Substitutions in a minibinder against a DUF3124 domain-containing protein

The surface covered by the binder consists of two stretches of β-strand, with their neighboring loops, on the DUF3124 domain-containing protein of Desulfarculus baarsii. The 72-residue minibinder lays its strand 4 along one stretch and its strand 6 along the other, combining backbone hydrogen bonds with side-chain packing. All structures here are predicted, and every outcome comes from scoring their interfaces rather than from measurement.

Target sequence: MMNFWGSIMRHCTRALLAALLTLTVWLPAQAQPQTSSGQLVYVPAYSHIYHGDKPNEFLLTITISVRNADPWRPLELTMLEYRGSDGRVLKSFLDKPLSIAPLAATRFVVAESDAHGGSGACFLVRWRAGQPINQPVIQAVMIGARANQGISFICEGQPLVEAK

Starting binder: EEYFFPLKNGFAIARREGNSYILTAYRYDKDKKKFKLLQKSRIYFHNFDGKLPRFDIDEDDDDFFIHFFFSQ

Structure prediction before any mutation:
Amino acid sequence: MMNFWGSIMRHCTRALLAALLTLTVWLPAQAQPQTSSGQLVYVPAYSHIYHGDKPNEFLLTITISVRNADPWRPLELTMLEYRGSDGRVLKSFLDKPLSIAPLAATRFVVAESDAHGGSGACFLVRWRAGQPINQPVIQAVMIGARANQGISFICEGQPLVEAK
Amino acid sequence: EEYFFPLKNGFAIARREGNSYILTAYRYDKDKKKFKLLQKSRIYFHNFDGKLPRFDIDEDDDDFFIHFFFSQ
Repeated sequence: MMNFWGSIMRHCTRALLAALLTLTVWLPAQAQPQTSSGQLVYVPAYSHIYHGDKPNEFLLTITISVRNADPWRPLELTMLEYRGSDGRVLKSFLDKPLSIAPLAATRFVVAESDAHGGSGACFLVRWRAGQPINQPVIQAVMIGARANQGISFICEGQPLVEAK
Repeated sequence: EEYFFPLKNGFAIARREGNSYILTAYRYDKDKKKFKLLQKSRIYFHNFDGKLPRFDIDEDDDDFFIHFFFSQ
């Protein structure tokens, strides 16, 4: 009786440890900063990519998405610029700061027919908050389709280190 | 399956996962003497019936070229 219960407890302990080890091995490495009160974010974007030998342009619709991933606090989007491959501003999407409520999102679209950005385009995005919050998720989504086939991809925003 | 693309001022790696590639690109920052993450994205190919096109990544001046080729 005692050996039976002791065996059960040892098996449960070993199973728990094995589960913890497998979880730590399979957990994604999320080495992101904990919080921030503001960032300048670079997001790669593509008005087109290429196919064939000439090559031919494959036009893409771009959606720049800013998601407030903080469940409790708003953020303020103060700048969202679309820049061409030469680094020049093609469009500024904000006339004034835009508040994004907790867990809310905003997006802007660059039309498929707009090829001015090129394959080296980007968005430059600035946000702030009144206190440190969970960092927003800022992404550019490219979608293109021809006939019955399609290509889609997401470019993640990369927070920049600002010089002092 | 991983593919390595040398670039003018960096490199890119693409790893196939099912009907997609995970692309990671780096550029060397001469001022900071470090490689800087330039892009991380997953590229999905829809309705290619598992026969994903070959693709290449190249750099001309400051542009990335994502260039794909339909399989024969």

Each variant is compared with the parent, the best design up to that point. Substituted positions always belong to the binder.

(1) F to S at position 45, H to S at position 46 and F to Y at position 65 together greatly reduce predicted binding. In the parent, binder F45 and H46 on strand 4 pack against target I151, H46 also hydrogen-bonds to target S152, and F65 on strand 6 meets target Y50. The variant cannot be placed reliably. Small serines may leave I151 uncovered, although no substitution is isolated.

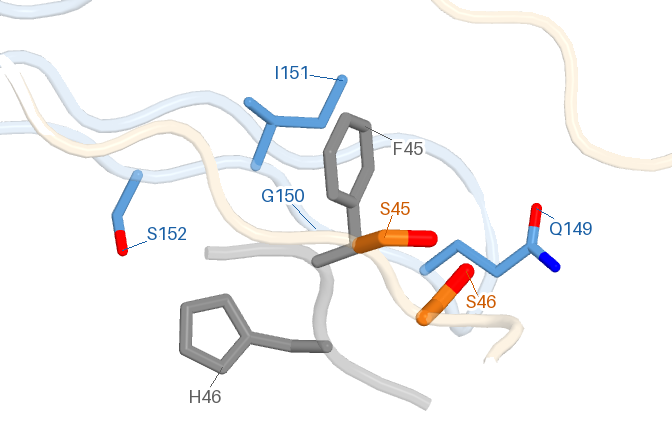
Binder H46S and F45S, overlaid on the parent's pose near target Q149, G150, I151 and S152, with old side chains gray, new ones orange and target residues blue. Here and below, any dashes link polar atoms that lie close in one sampled model; the description keeps to bonds found in a majority of the models.

(2) R to N at position 42, F to L at position 48 and F to Y at position 68 are strongly disfavored by the calculation. Binder R42 only grazes the target, loop residue F48 rests on target Q149, and F68 nestles among target I49, Y50, H51, F58 and I151. No dependable pose remains. A hydroxyl may fit poorly in that largely nonpolar pocket, but the other substitutions could contribute.

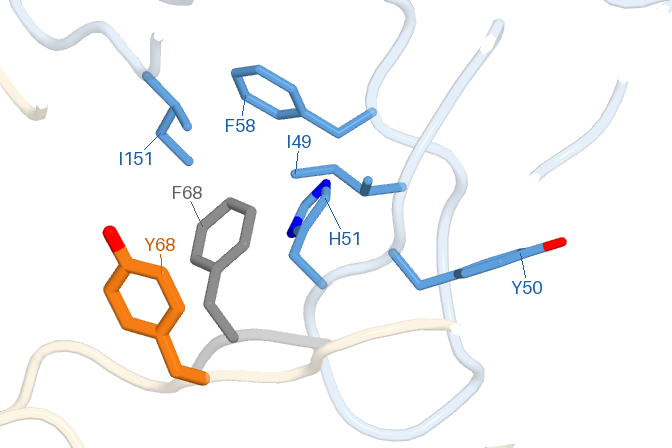
Binder F68Y, overlaid on the parent's pose among target I49, Y50, H51, F58 and I151.

(3) With S to M at position 41, F to Q at position 45 and F to S at position 64, predicted affinity falls sharply. The parent's S41 packs against target C155, F45 covers target I151, and the F64 backbone hydrogen-bonds to target S119. The variant's placement is uncertain. Crowding by methionine and loss of nonpolar cover are both plausible causes.

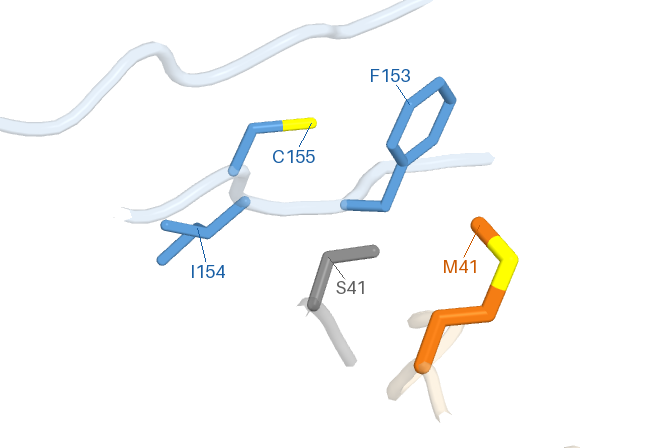
Binder S41M beside target F153, I154 and C155.

(4) I to E at position 66 is predicted to be highly deleterious. The isoleucine, on strand 6, packs against target Y46 and I49 while its backbone pairs with target Y50. Glutamate alone is enough to leave the complex without a credible pose, probably because a charge is costly to bury against these hydrophobic side chains.

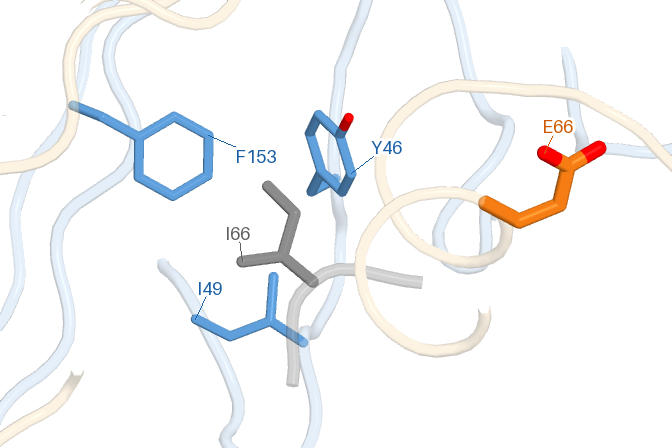
Binder I66E, overlaid on the parent's pose near target Y46, I49 and F153.

(5) A variant with I to L at position 43, F to E at position 65 and H to S at position 67 is far inferior by the score. In the parent, I43 contacts target F153, F65 contacts target Y50, and H67 lies against target Y50, H51 and P55. No trustworthy arrangement emerges. Removing both rings from target Y50 may be responsible, though the effects cannot be separated.

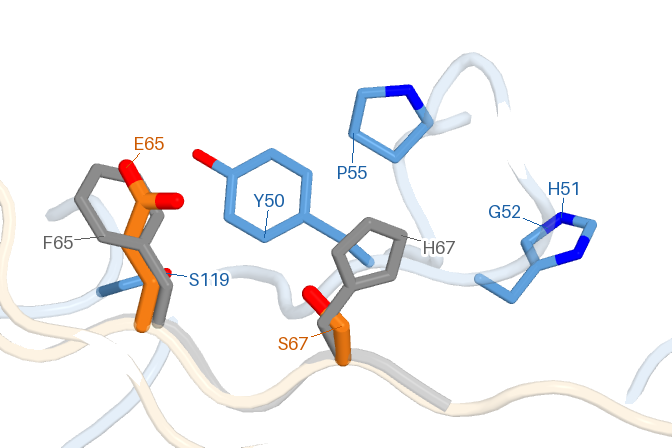
Binder H67S and F65E near target Y50, H51, G52, P55 and S119.

(6) Y to T at position 44 with F to D at position 65 greatly improves predicted binding. Threonine gives up the tyrosine's packing on target S152 but keeps the backbone bond, and its branched side chain suits a strand. Aspartate still contacts target Y50 and adds a hydrogen bond to target S119. Binder K40 and S41 gain packing on target E156 and F153, respectively. Either substitution could drive the gain, and both enter the parent.

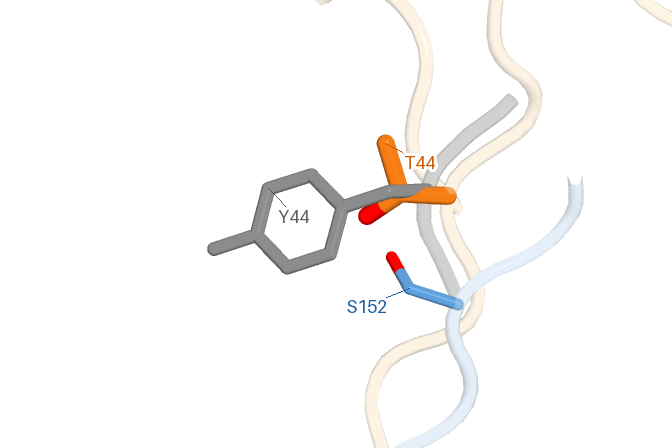
Binder Y44T beside target S152.

(7) Predicted affinity falls steeply with R to A at position 42 and F to E at position 48. In this parent, the R42 backbone pairs with target I154, and F48 packs against target Q149. The variant has no reliable pose. Alanine could retain a backbone bond but favors strands less, while glutamate removes an aromatic surface; either may matter.

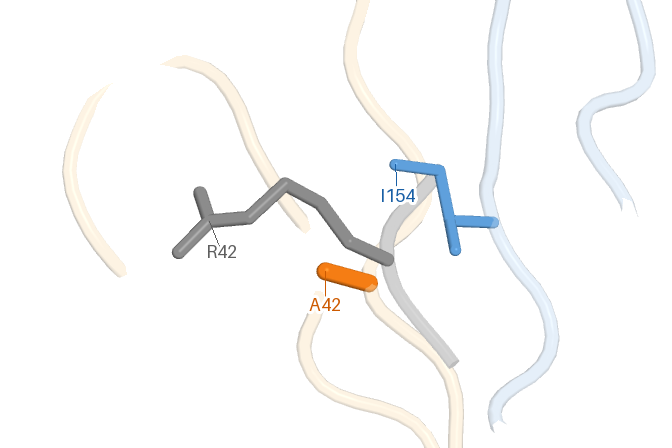
Binder R42A beside target I154.

(8) A to M at position 25 is favored by the calculation. Alanine at this strand 3 site makes no persistent target contact, whereas methionine just reaches target Y46. Binder Q39 and I66 also regain packing on target C155 and I49, respectively. The longer nonpolar side chain may fill space behind the interface and steady its neighbors. It is carried forward.

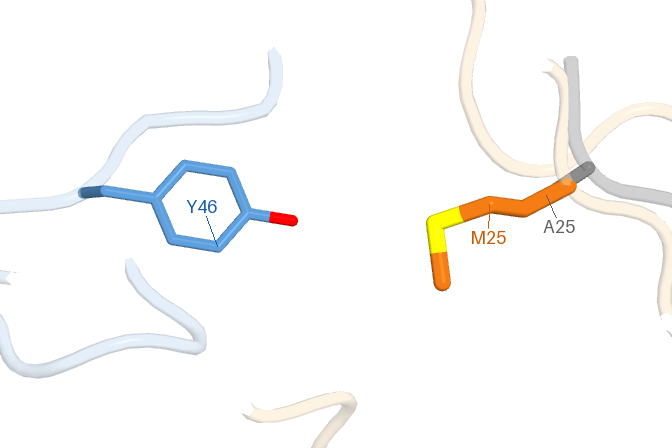
Binder A25M near target Y46.

(9) D to N at position 65 and I to L at position 66 are predicted to be strongly deleterious together. Asparagine stays against target Y50 but loses the hydrogen bond to target S119, perhaps because an amide is a weaker acceptor than a carboxylate. Leucine keeps the isoleucine's contacts with target Y46, I49 and F153, while binder Q39 loses its packing on target C155.

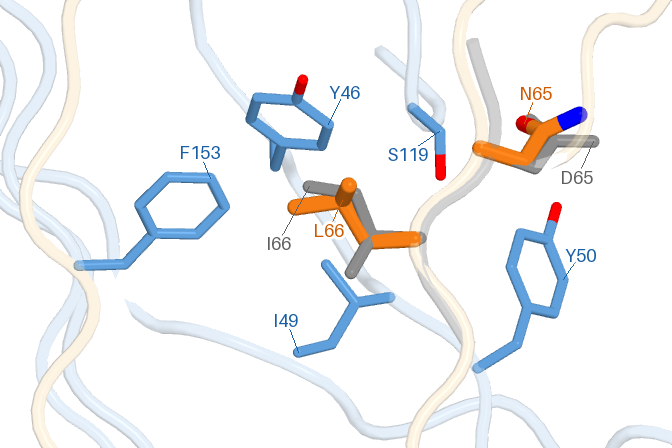
Binder I66L and D65N near target Y46, I49, Y50, S119 and F153.

(10) Predicted binding is reduced by F to L at position 45, I to A at position 66 and F to L at position 68. Binder L45 still covers target I151, but A66 scarcely reaches the target and loses its backbone bond to target Y50. Binder L68 takes over that bond and packs on target Y46 and I49, leaving H51, F58 and I151. Strand 6 appears to slip, possibly because smaller side chains no longer hold its register.

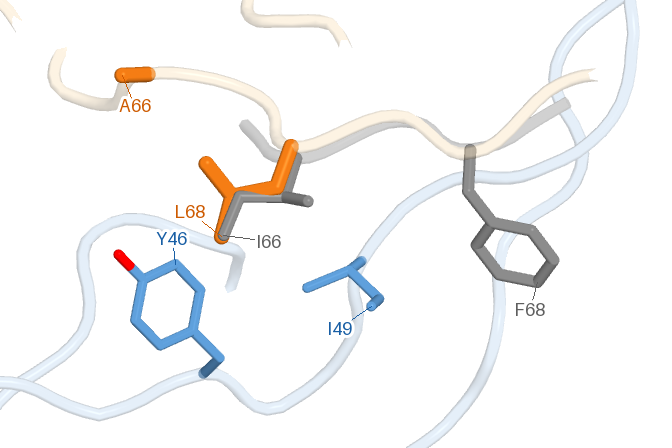
Binder F68L and I66A near target Y46 and I49, with the parent overlaid on the variant's pose.

(11) S to A at position 20, D to N at position 61 and D to G at position 62 give a variant that is superior by the score. Position 20 lies on strand 3 and the others in the loop before strand 6. None has a lasting target contact before or after, so contacts do not explain the result. Reduced negative charge or an easier turn might help. All three are retained.

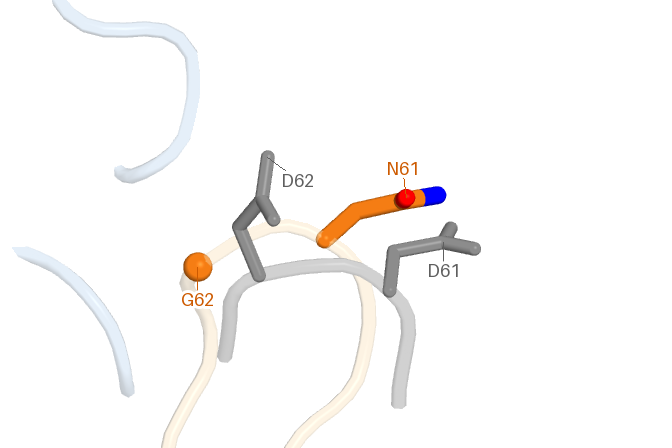
Binder D62G and D61N, with no target residue close enough to be drawn.

(12) Q to T at position 39 is disfavored by the calculation. Glutamine on strand 4 packs against target P44, Y46 and C155 and hydrogen-bonds to Y46. Threonine keeps P44 and C155 and bonds to the target E156 backbone, but loses Y46, presumably for lack of reach. New contacts elsewhere, including binder L38 on target P44, apparently do not compensate.

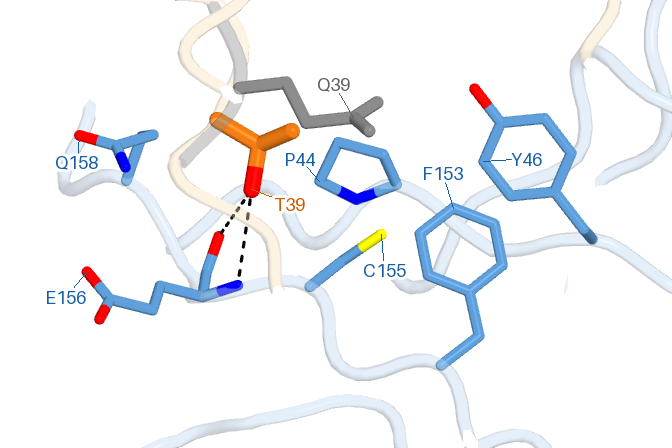
Binder Q39T among target P44, Y46, F153, C155, E156 and Q158.

(13) With S to A at position 41 and T to Y at position 44, predicted binding is greatly reduced. Alanine loses the serine's packing on target F153 and only brushes C155, and binder K40 parts from target E156. Tyrosine restores packing on target S152, and binder F70 meets target R146, yet the start of strand 4 appears to loosen. Either substitution could be responsible.

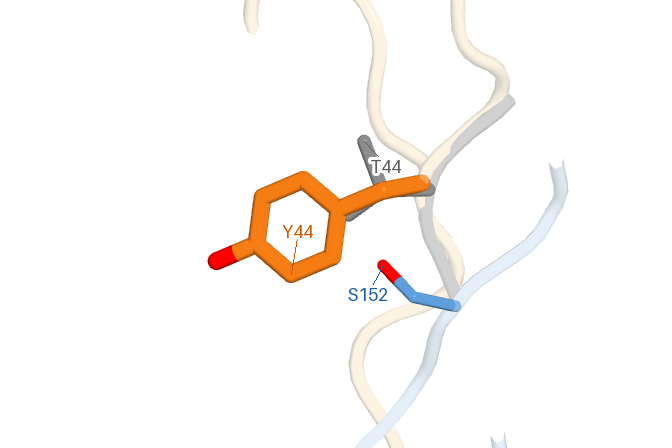
Binder T44Y beside target S152.

(14) Predicted affinity falls with I to L at position 66 alone. Leucine preserves packing on target Y46, I49 and F153 and the backbone bond to Y50, but binder Q39 again loses target C155. Isoleucine's branching near the backbone may suit this strand site better. The larger drop in variant 9 suggests that asparagine 65 added a penalty, although the parents differ.

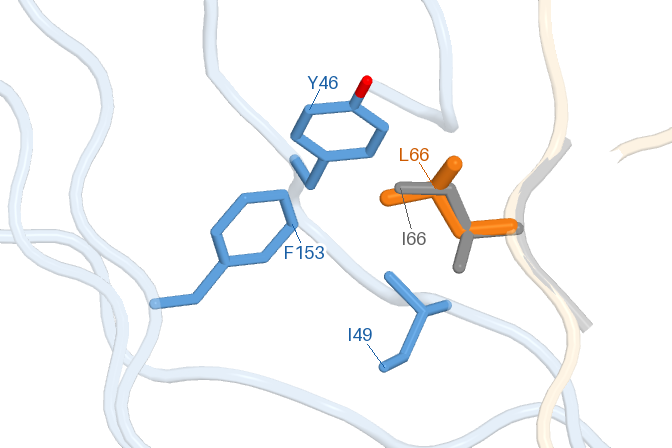
Binder I66L near target Y46, I49 and F153.

(15) R to Q at position 16, E to D at position 17 and L to F at position 38 are predicted to be beneficial. The first two, on strand 2, make no consistent target contact. Phenylalanine, like leucine, only skims target Y42, P44 and Q158. Elsewhere, binder D63 gains hydrogen bonds and packing with target S119, while binder L37 leaves target Q158. The effect seems indirect, and this variant becomes the parent.

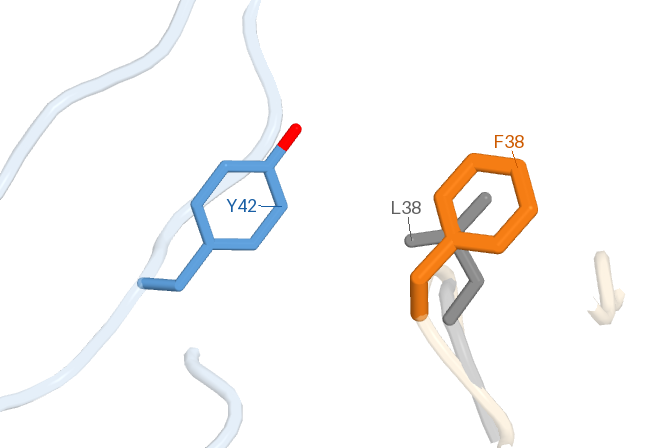
Binder L38F near target Y42.

(16) F to L at position 38, S to A at position 41 and G to N at position 62 are strongly disfavored by the calculation. Local contacts hardly change: A41 packs on target F153 and C155, and the other two remain marginal. Binder D63, however, loses its hold on target S119, which may account for the decline. Which substitution causes this is unresolved.

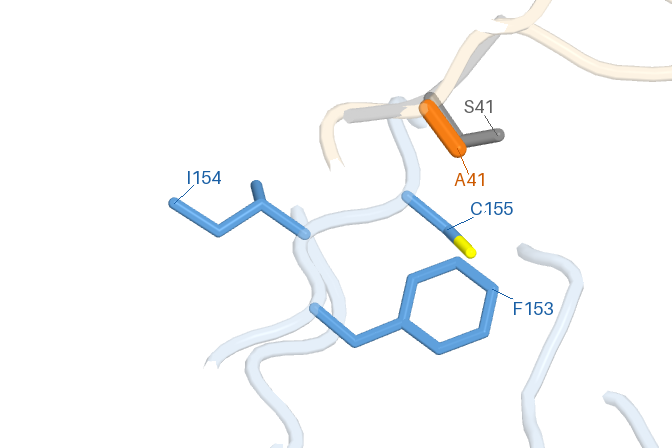
Binder S41A beside target F153, I154 and C155.

(17) G to F at position 62 is inferior by the score. Glycine lightly touches target S85 and G120, whereas phenylalanine finds no stable partner. Binder F38 gains packing on target Y42 and P44, but binder Q39 loses target P44 and K40 loses target E156. The loop may need glycine's flexibility to seat the binder as before.

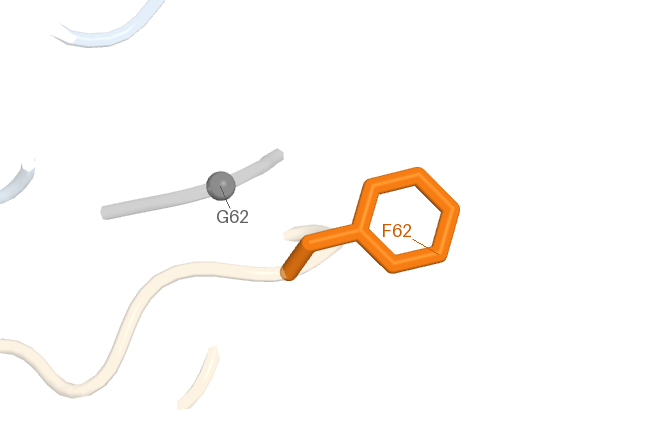
Binder G62F, with the parent overlaid on the variant's pose and no target residue close enough to be drawn.

(18) R to Y at position 42, H to E at position 46 and F to S at position 68 sharply reduce predicted binding. The parent's R42 pairs with target I154, H46 engages target G150, I151 and S152, and F68 occupies the pocket around target I49 and F58. The variant cannot be positioned with confidence. Emptying that pocket is a plausible cause, though not an isolated one.

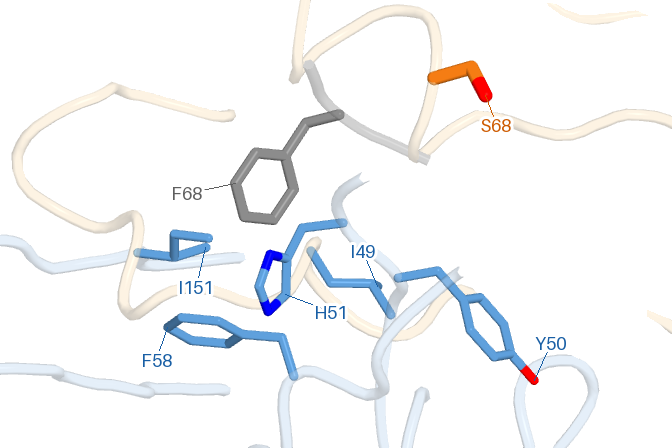
Binder F68S, overlaid on the parent's pose among target I49, Y50, H51, F58 and I151.

The best design overall is variant 15, which also carries the substitutions of variants 6, 8 and 11. Its predicted binding is far better than that of the starting binder, and its interface is modelled with confidence.

Final binder: EEYFFPLKNGFAIARQDGNAYILTMYRYDKDKKKFKLFQKSRITFHNFDGKLPRFDIDEDNGDFDIHFFFSQ

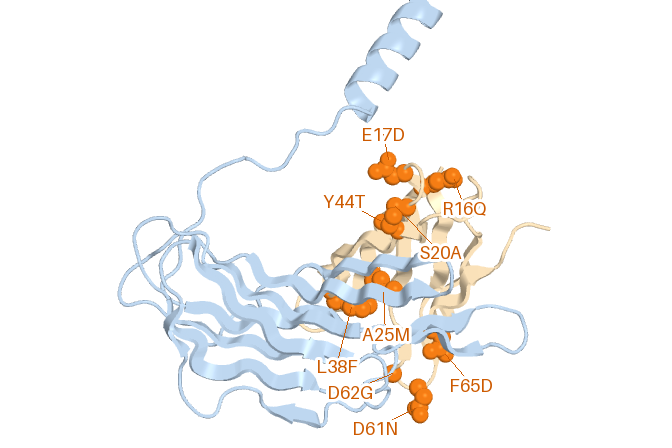
The whole final complex, with the target pale blue, the binder pale orange and side chains that differ from the start as orange spheres.

Against this target, the predictions favor two paired strands: binder strand 4 along target G150 to E156, and strand 6 along target Y50 to G52. Single substitutions support a branched hydrophobic isoleucine at binder position 66, against target Y46, I49 and F153, and a long polar glutamine at 39, reaching target Y46. They also support methionine at 25 and glycine over a bulky ring at 62.

Combined substitutions suggest, less directly, keeping F68 in the pocket beside target F58, F45 and H46 over target I151, F48 on target Q149, and H67 on target Y50. They also favor a small polar serine at 41, arginine at 42, threonine at 44 and aspartate at 65, which joins binder D63 in bonding to target S119. The calculations argue against burying a charge at 66, replacing its isoleucine even with leucine, shortening the side chain at 39, and trading the interface rings at 45, 46 and 68 for small or polar residues.